The target is peptidyl-tRNA hydrolase from Nosematidae.

Target sequence: MKIVQYVFLRNDLKKFSKGALVAQACHSCVKAIEKFKNNVDTINYLKQIDDMHKVVLKIKQQDISDICEYFENNKIDYVTWVEQPENMITALSTRPYTEDTLHEHIEFIKKYKLF

Starting antibody Fv, numbered sequentially along each chain: VH: QVQLTESGPGLVAPSQSLSITCTVSGFPLSKYFFHWVRQPPGKGLEWLVVIGRDGDADYNSALKSRLSISKDNSKSQVFLKMNSLQTDDTAMYYCARGLFMDYWGQGTTLTVSS VL: DIELTQSPATLSVTPGDSVSLSCRASQSVDIDLHWYQQKSHESPRLLIKYASTLLSGIPSRFSGSGSGTDFTLSINSVETEDFGMYFCQQGDSDTSTFGGGTKLEIK

This is the structural model for those sequences.
Amino acid sequence: MKIVQYVFLRNDLKKFSKGALVAQACHSCVKAIEKFKNNVDTINYLKQIDDMHKVVLKIKQQDISDICEYFENNKIDYVTWVEQPENMITALSTRPYTEDTLHEHIEFIKKYKLF
Amino acid sequence: QVQLTESGPGLVAPSQSLSITCTVSGFPLSKYFFHWVRQPPGKGLEWLVVIGRDGDADYNSALKSRLSISKDNSKSQVFLKMNSLQTDDTAMYYCARGLFMDYWGQGTTLTVSS
Amino acid sequence: DIELTQSPATLSVTPGDSVSLSCRASQSVDIDLHWYQQKSHESPRLLIKYASTLLSGIPSRFSGSGSGTDFTLSINSVETEDFGMYFCQQGDSDTSTFGGGTKLEIK
């Protein structure tokens, strides 16, 4: 059973270096794993650590409220990464999910293009 | 207490080089973006350059061949160098902290004159 | 390079008037447009980021709107401390630019 973590990474941070931008995605992924560490999908995801899957999607600042609202309304577990000192969201990550669990939400997620 | 203080030579002859220092205190330099912005007398603001937290820089395209930025995190200093000065480089020079320039120094005046 | 055009160049008002300052970009900057105030003999101060987000400590009579190419800074009931220069700035491209400014002055 394939377990996937979805990452929504801003691509409108043009002054960020490639390394700094990649670090944002890493921060959000780790935060999601820690917050949801007791969820069975997270546990199974980490048991298959050499086969873990992520999908990284492009977002802009203006997309963040729509994504957060959708995930809250549909009880989808996620975190935001707030970068300091700018105090702005740079990335969002779901916890790991089996593909079946997110089946109903794939059309929403696919609104955002692959990074 | 957040402070940014620009210091520079004040008066420079044409064709010479400018070196300006921004000295900061009250926060760690290494965590912030920094900009240099200038303002000719009686005119508007002109953005010159930004340096990121990891040292990457982006320059005003018209001035890129004459500008360089660097910093020393241990000394809490950001440096601007500008070569081949002309009289139209006469301006107030500001440093500004952060991606959104939320704190500015008081500026230092450069006059380029014979 | 993205040009920002501010209009009017000068706006003469009486305290208590409400005003709008325009900034137009030569190409879309989405919402990556920021507003600064500069009073006489002072450094610029950031008022608004991302077109409409007021910074902490900025009076609520200031507001910003717009996206894409057309942006507006509004001041409801101008106070005497509001006179000075106002600049827009596009901030998230590889390069950055400021508009030419609008001078807000007492009538």

All structures here are computed, and each verdict on binding is a prediction from scoring a modelled interface, not a measurement.

## Design 1: light-chain 49

Light-chain K49->R is predicted to improve binding over the starting antibody, and becomes the incumbent. The lysine at this framework position only grazes target E86, whereas arginine hydrogen-bonds to the backbone of target E86 and N87. Its broad guanidinium group offers several donors, which plausibly suits exposed backbone carbonyls. Heavy-chain F100 also gains packing against target E86.

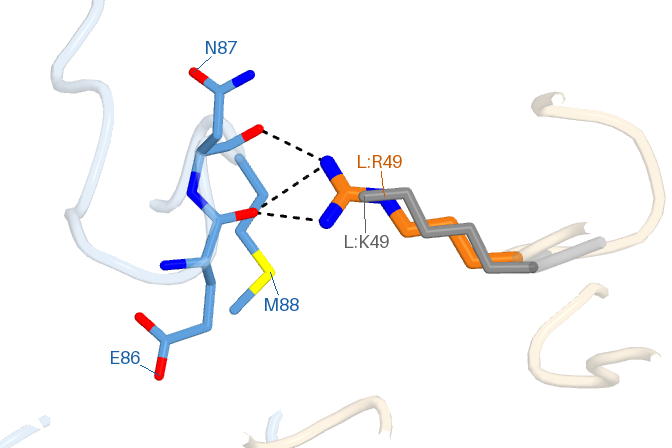
Light-chain K49->R near target E86, N87 and M88, with the old side chain gray, the new one orange and target residues blue. Dashes in these pictures mark polar contacts in a single prediction; some don't hold up in repeat predictions, and the text doesn't count them.

## Design 2: heavy-chain 58 and light-chain 31

Heavy-chain D58->F / light-chain I31->T ranks better than the incumbent. In CDR-H2, phenylalanine packs against target K15, which the aspartate hardly reached; lysine's long hydrocarbon stem makes a good partner for a ring. In CDR-L1, isoleucine merely rested against target Q61 and Q62, while threonine hydrogen-bonds to both and still packs against Q62. Either replacement could account for the gain, and both are carried forward.

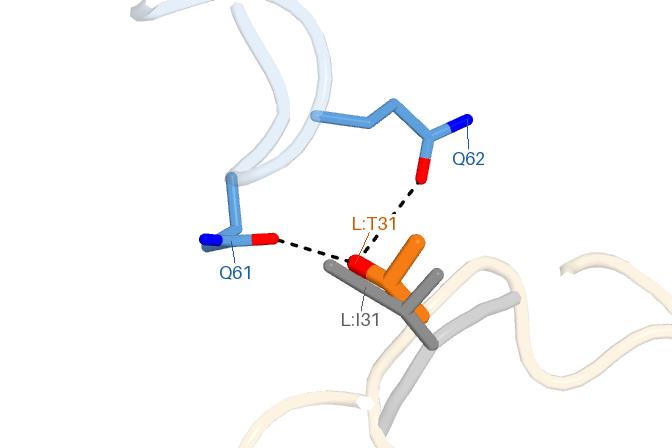
Light-chain I31->T beside target Q61 and Q62.

## Design 3: heavy-chain 53 and light-chain 94

Heavy-chain R53->S / light-chain D94->P ranks level with the incumbent, which stays. Serine in CDR-H2 gives up the arginine's salt bridges to target E83 and E86, and heavy-chain F100 loses its packing on E86. In CDR-L3, proline packs against target K14, which the aspartate only brushed, and light-chain D92 gains a salt bridge to that lysine. Gains may offset losses, or the arginine's bridges may be worth little.

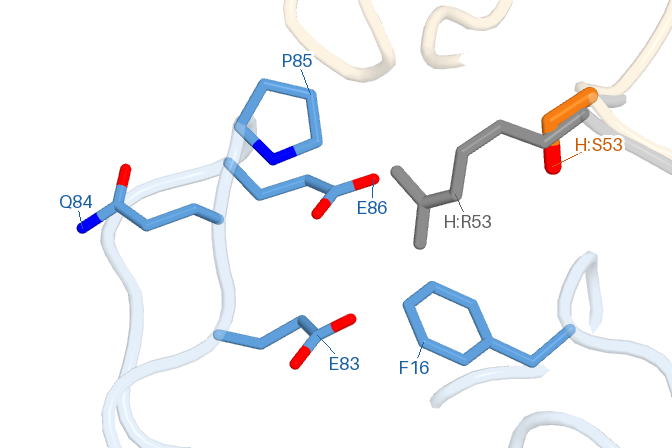
Heavy-chain R53->S with target F16, E83, Q84, P85 and E86.

## Design 4: heavy-chain 53 and light-chain 91

Heavy-chain R53->N / light-chain G91->L is predicted to be harmless, but does not displace the incumbent. The bridges to target E83 and E86 vanish again, and light-chain T31 loses its hydrogen bond to target Q62. Leucine, like the glycine before it, scarcely meets target K15. With no visible compensation this time, the R53 bridges appear dispensable, perhaps because exposed charges are nearly as well satisfied by water.

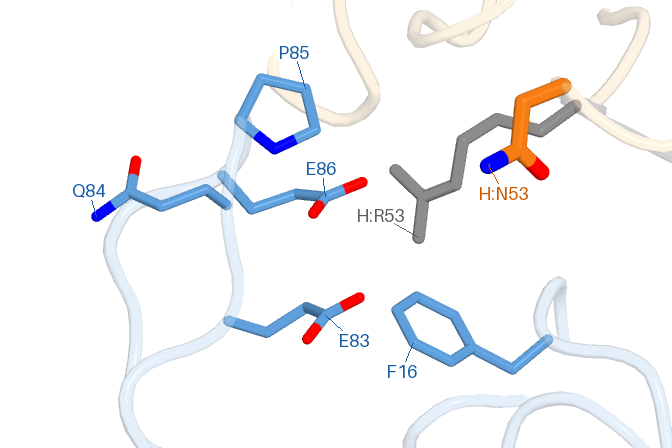
Heavy-chain R53->N with target F16, E83, Q84, P85 and E86.

## Design 5: heavy-chain 99 and light-chain 31

Heavy-chain L99->A / light-chain T31->P is far inferior by the score and is dropped. The complex cannot be modelled with confidence, so the new contacts are unknown. In the incumbent, L99 of CDR-H3 packs against target K15 and E86, and T31 hydrogen-bonds to target Q61 and Q62. Alanine has little of leucine's bulk, and proline lacks a hydroxyl and constrains the loop, so either could be responsible.

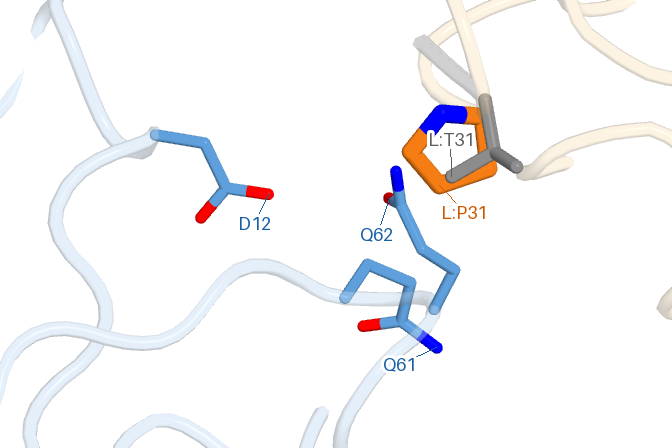
Light-chain T31->P near target D12, Q61 and Q62.

## Design 6: heavy-chain 99 and light-chain 49

Heavy-chain L99->T / light-chain R49->H ranks much worse, and the incumbent stands. Again no reliable bound arrangement emerges. Threonine is shorter and more polar than the leucine that lies against target K15 and E86, and histidine may lack arginine's reach to the backbone of target E86 and N87. Both replacements disturb residues around E86, but their effects cannot be separated.

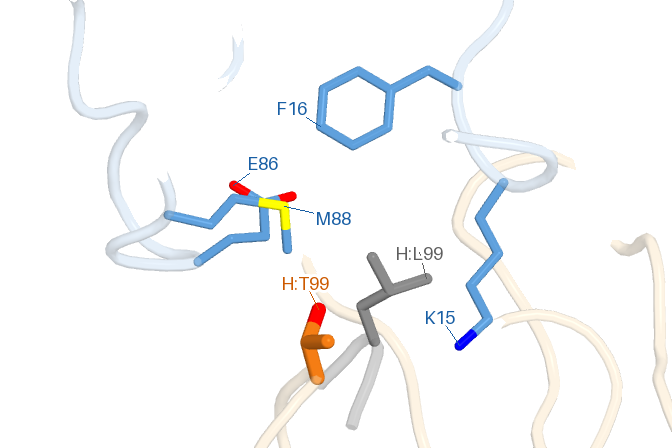
Heavy-chain L99->T with target K15, F16, E86 and M88.

## Design 7: light-chain 92 and 96

With light-chain D92->G / S96->D, the modelled interface improves, giving a new incumbent. Position 92 in CDR-L3 remains at the fringe of target K14. At position 96, a serine with no lasting target contact gives way to an aspartate that forms a salt bridge with target K15. That lysine now has a counter-charge as well as nonpolar neighbours from the heavy chain. The bridge is the likelier explanation, although removing D92 may also contribute.

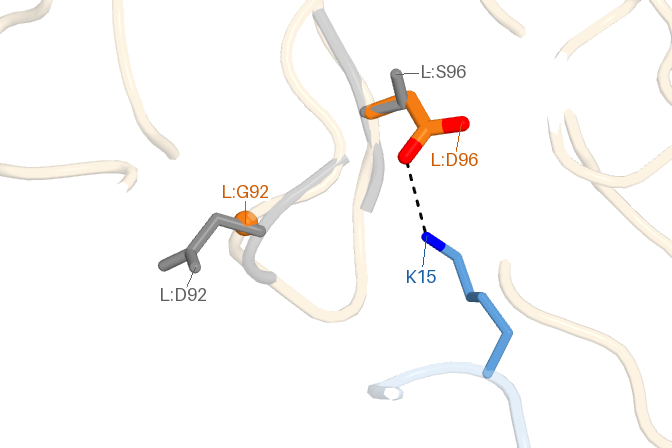
Light-chain D92->G / S96->D with target K15.

## Design 8: light-chain 92

Light-chain G92->S leaves the ranking essentially unchanged, so glycine stays. Neither residue does more than graze target K14. The added hydroxyl finds no partner on the target, and the loop apparently does not depend on glycine's flexibility here.

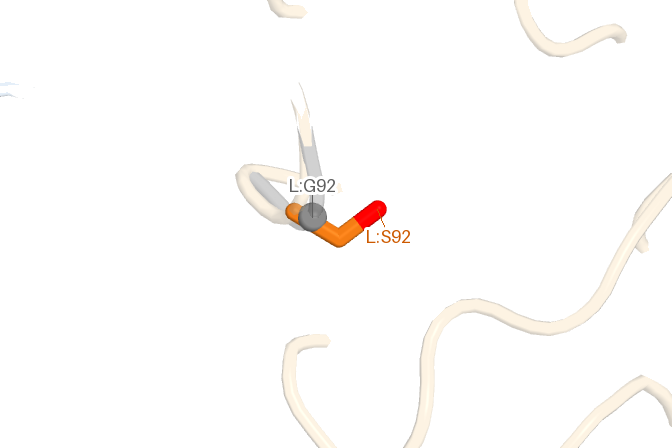
Light-chain G92->S, with no target residue close enough to be drawn.

## Design 9: heavy-chain 33 and light-chain 96

Heavy-chain F33->W / light-chain D96->Y is predicted to impair binding severely and is discarded. Tryptophan in CDR-H1 packs against target K15 and F16, as phenylalanine did. Tyrosine trades the salt bridge to K15 for packing alone, and heavy-chain L99 loses contact with that lysine. Two larger rings may crowd K15 while leaving its charge unpaired, though neither replacement is tested by itself.

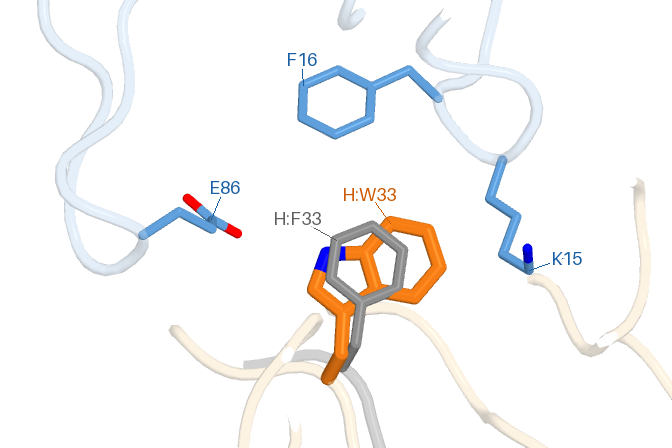
Heavy-chain F33->W with target K15, F16 and E86.

## Design 10: light-chain 31

Light-chain T31->N is predicted to be neutral, and threonine is retained. Asparagine still hydrogen-bonds to target Q61 and makes a backbone hydrogen bond with target Q62, although the packing against Q62 goes. These glutamines can both donate and accept hydrogen bonds, which may explain why either small polar residue serves.

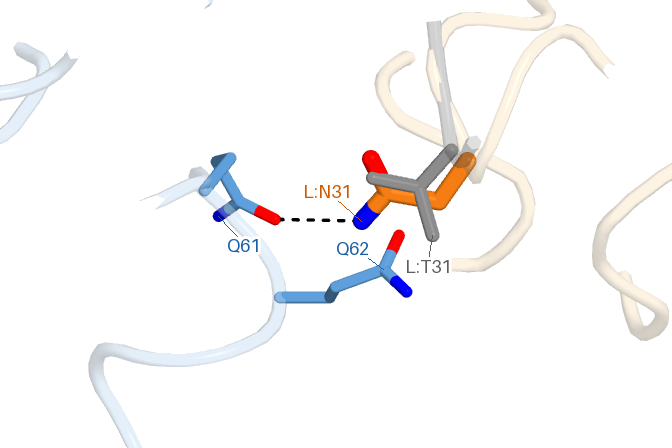
Light-chain T31->N beside target Q61 and Q62.

## Design 11: light-chain 30 and 49

Light-chain D30->E / R49->K is inferior to the incumbent by the score and is not kept. Glutamate in CDR-L1 preserves the packing and salt bridge with target K60. In this model lysine, too, hydrogen-bonds to the backbone of target E86 and N87, but heavy-chain F100 no longer packs against E86. The contacts explain little, since that packing also disappears in design 3 without an overall penalty. The result agrees with design 1 in favoring arginine, though the glutamate may share the cost.

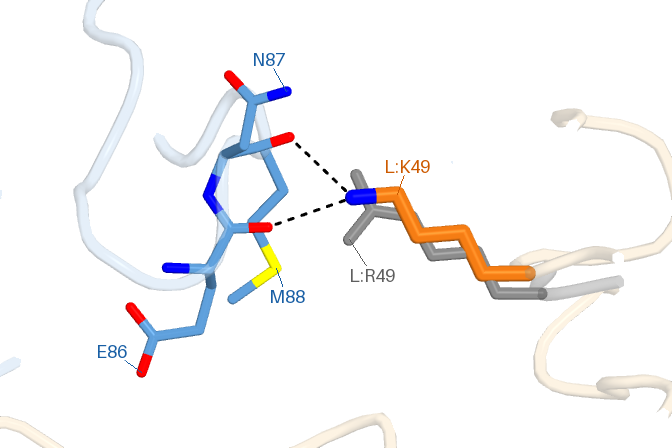
Light-chain R49->K near target E86, N87 and M88.

## Design 12: heavy-chain 99 and light-chain 49

The modelled interface deteriorates sharply with heavy-chain L99->I / light-chain R49->G, leaving the incumbent in place. Isoleucine keeps contact with target E86 but packs against target F16 instead of K15. Glycine removes the hydrogen bonds to the backbone of target E86 and N87, and heavy-chain F100 comes away from target E86 and M88. Much of this patch is undone, plausibly through both the missing arginine and isoleucine's different branching.

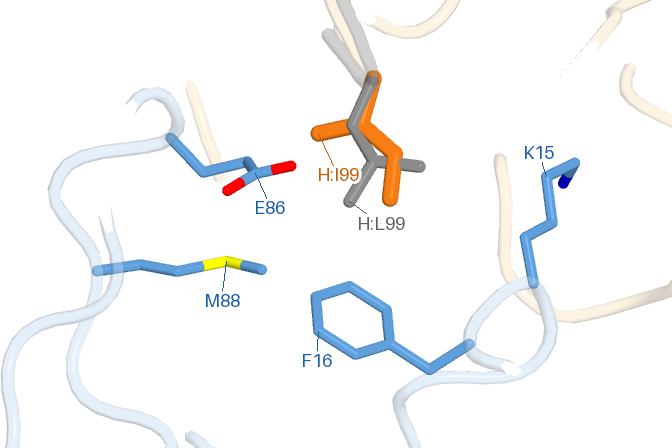
Heavy-chain L99->I with target K15, F16, E86 and M88.

## Design 13: heavy-chain 50 and 99

Heavy-chain V50->W / L99->I is predicted to be very harmful and is rejected. Tryptophan in CDR-H2 still packs against target K15, and isoleucine retains leucine's contacts with target K15 and E86. The losses lie nearby in the heavy chain: F33 leaves target F16, R53 loses its bridge to target E83, and D54 loses its hydrogen bond to target S17. A bulky ring in valine's place may push these loops out of position, but isoleucine is also present in design 12 and cannot be excluded.

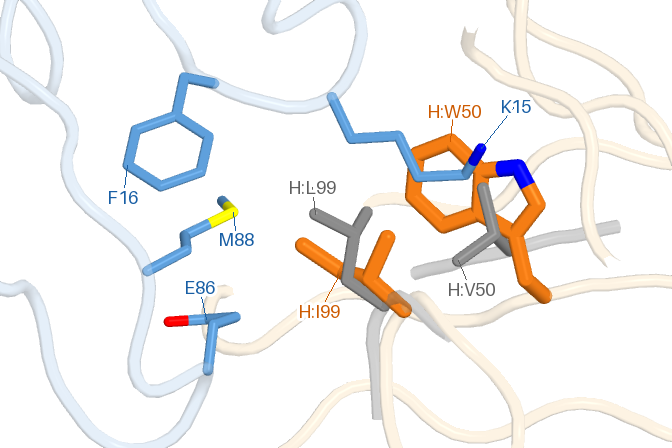
Heavy-chain V50->W / L99->I with target K15, F16, E86 and M88.

## Design 14: heavy-chain 32 and light-chain 91

Heavy-chain Y32->F / light-chain G91->P ranks about the same as the incumbent and is not adopted. Phenylalanine in CDR-H1 packs against target P85 just as tyrosine does, suggesting that the hydroxyl is unnecessary. Proline stays peripheral to target K14, while the contacts around it shift. Light-chain D32 gains a salt bridge to K14, the backbone hydrogen bond to target K15 passes from light-chain S93 to G92, and heavy-chain L99 loses its packing on K15. These exchanges seem to balance.

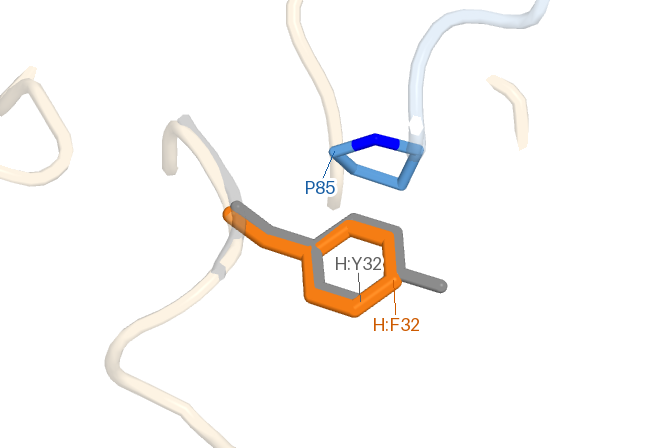
Heavy-chain Y32->F beside target P85.

## Design 15: heavy-chain 50 and light-chain 30

Heavy-chain V50->P / light-chain D30->E ranks worse, so the incumbent holds. Proline still packs against target K15, and glutamate keeps aspartate's contacts with target K60. Heavy-chain H35 gains packing on K15, while light-chain S93 loses its backbone hydrogen bond to it. Proline may distort the surroundings of K15. However, D30->E also appears in design 11, so the longer acid may carry a cost that the contacts do not reveal.

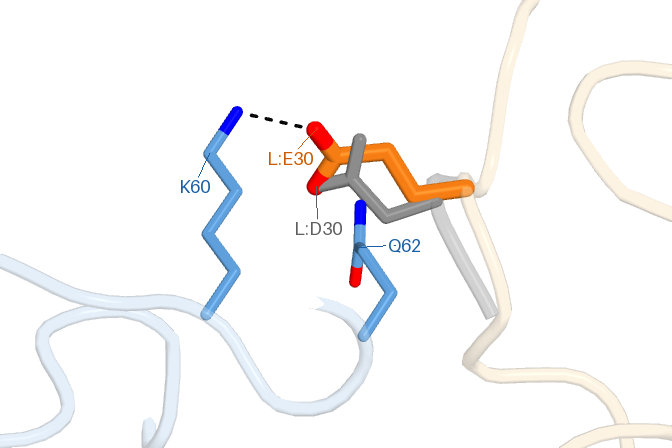
Light-chain D30->E near target K60 and Q62.

## Design 16: heavy-chain 56

Heavy-chain D56->K makes no appreciable difference by the score, and aspartate remains. This CDR-H2 residue only brushes target S17, and lysine makes no persistent target contact. Tolerance of a full charge reversal suggests that the position lies at the solvent-facing edge of the interface.

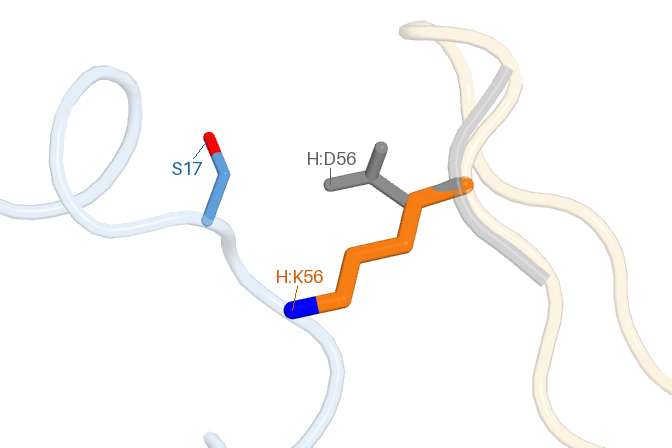
Heavy-chain D56->K near target S17.

## What this target favors

The best overall is design 7, which carries heavy-chain D58->F and light-chain I31->T / K49->R / D92->G / S96->D. It ranks far better than the starting antibody, and its interface is modelled with confidence.

Final sequence: VH: QVQLTESGPGLVAPSQSLSITCTVSGFPLSKYFFHWVRQPPGKGLEWLVVIGRDGDAFYNSALKSRLSISKDNSKSQVFLKMNSLQTDDTAMYYCARGLFMDYWGQGTTLTVSS VL: DIELTQSPATLSVTPGDSVSLSCRASQSVDTDLHWYQQKSHESPRLLIRYASTLLSGIPSRFSGSGSGTDFTLSINSVETEDFGMYFCQQGGSDTDTFGGGTKLEIK

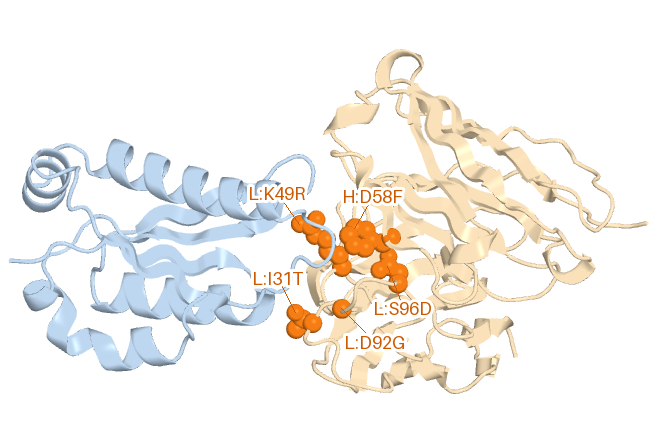
The whole final complex, with the target pale blue, the binder pale orange and side chains that differ from the start as orange spheres.

The predictions favor a close-fitting enclosure for target K15. Heavy-chain F33, V50, F58 and L99 supply nonpolar packing, light-chain D96 supplies a negative charge, and light-chain S93 adds a backbone hydrogen bond. Designs with tryptophan at heavy-chain 33 or 50, proline at heavy-chain 50 or tyrosine at light-chain 96 all rank worse. So does every design replacing heavy-chain L99, even with isoleucine. All these replacements come in pairs, so the individual warnings are inferences.

Along target P85 to M88, the models favor arginine at light-chain 49 for backbone hydrogen bonds, the only replacement predicted to help when made alone. Heavy-chain L99 and F100 pack beside it, and either tyrosine or phenylalanine at heavy-chain 32 covers P85. At target K60 to Q62, the predictions favor a small polar residue, threonine or asparagine, at light-chain 31, and tentatively aspartate over glutamate at light-chain 30. Light-chain Y50 against target R10 and Q61, and heavy-chain D54 against target S17, also belong to the final interface but are never varied.

Heavy-chain 53 and 56 and light-chain 91, 92 and 94 appear more tolerant, even though R53 forms salt bridges. The predictions chiefly favor preserving the fit around target K15 and E86, and avoiding replacements that crowd it or strip side chains from it.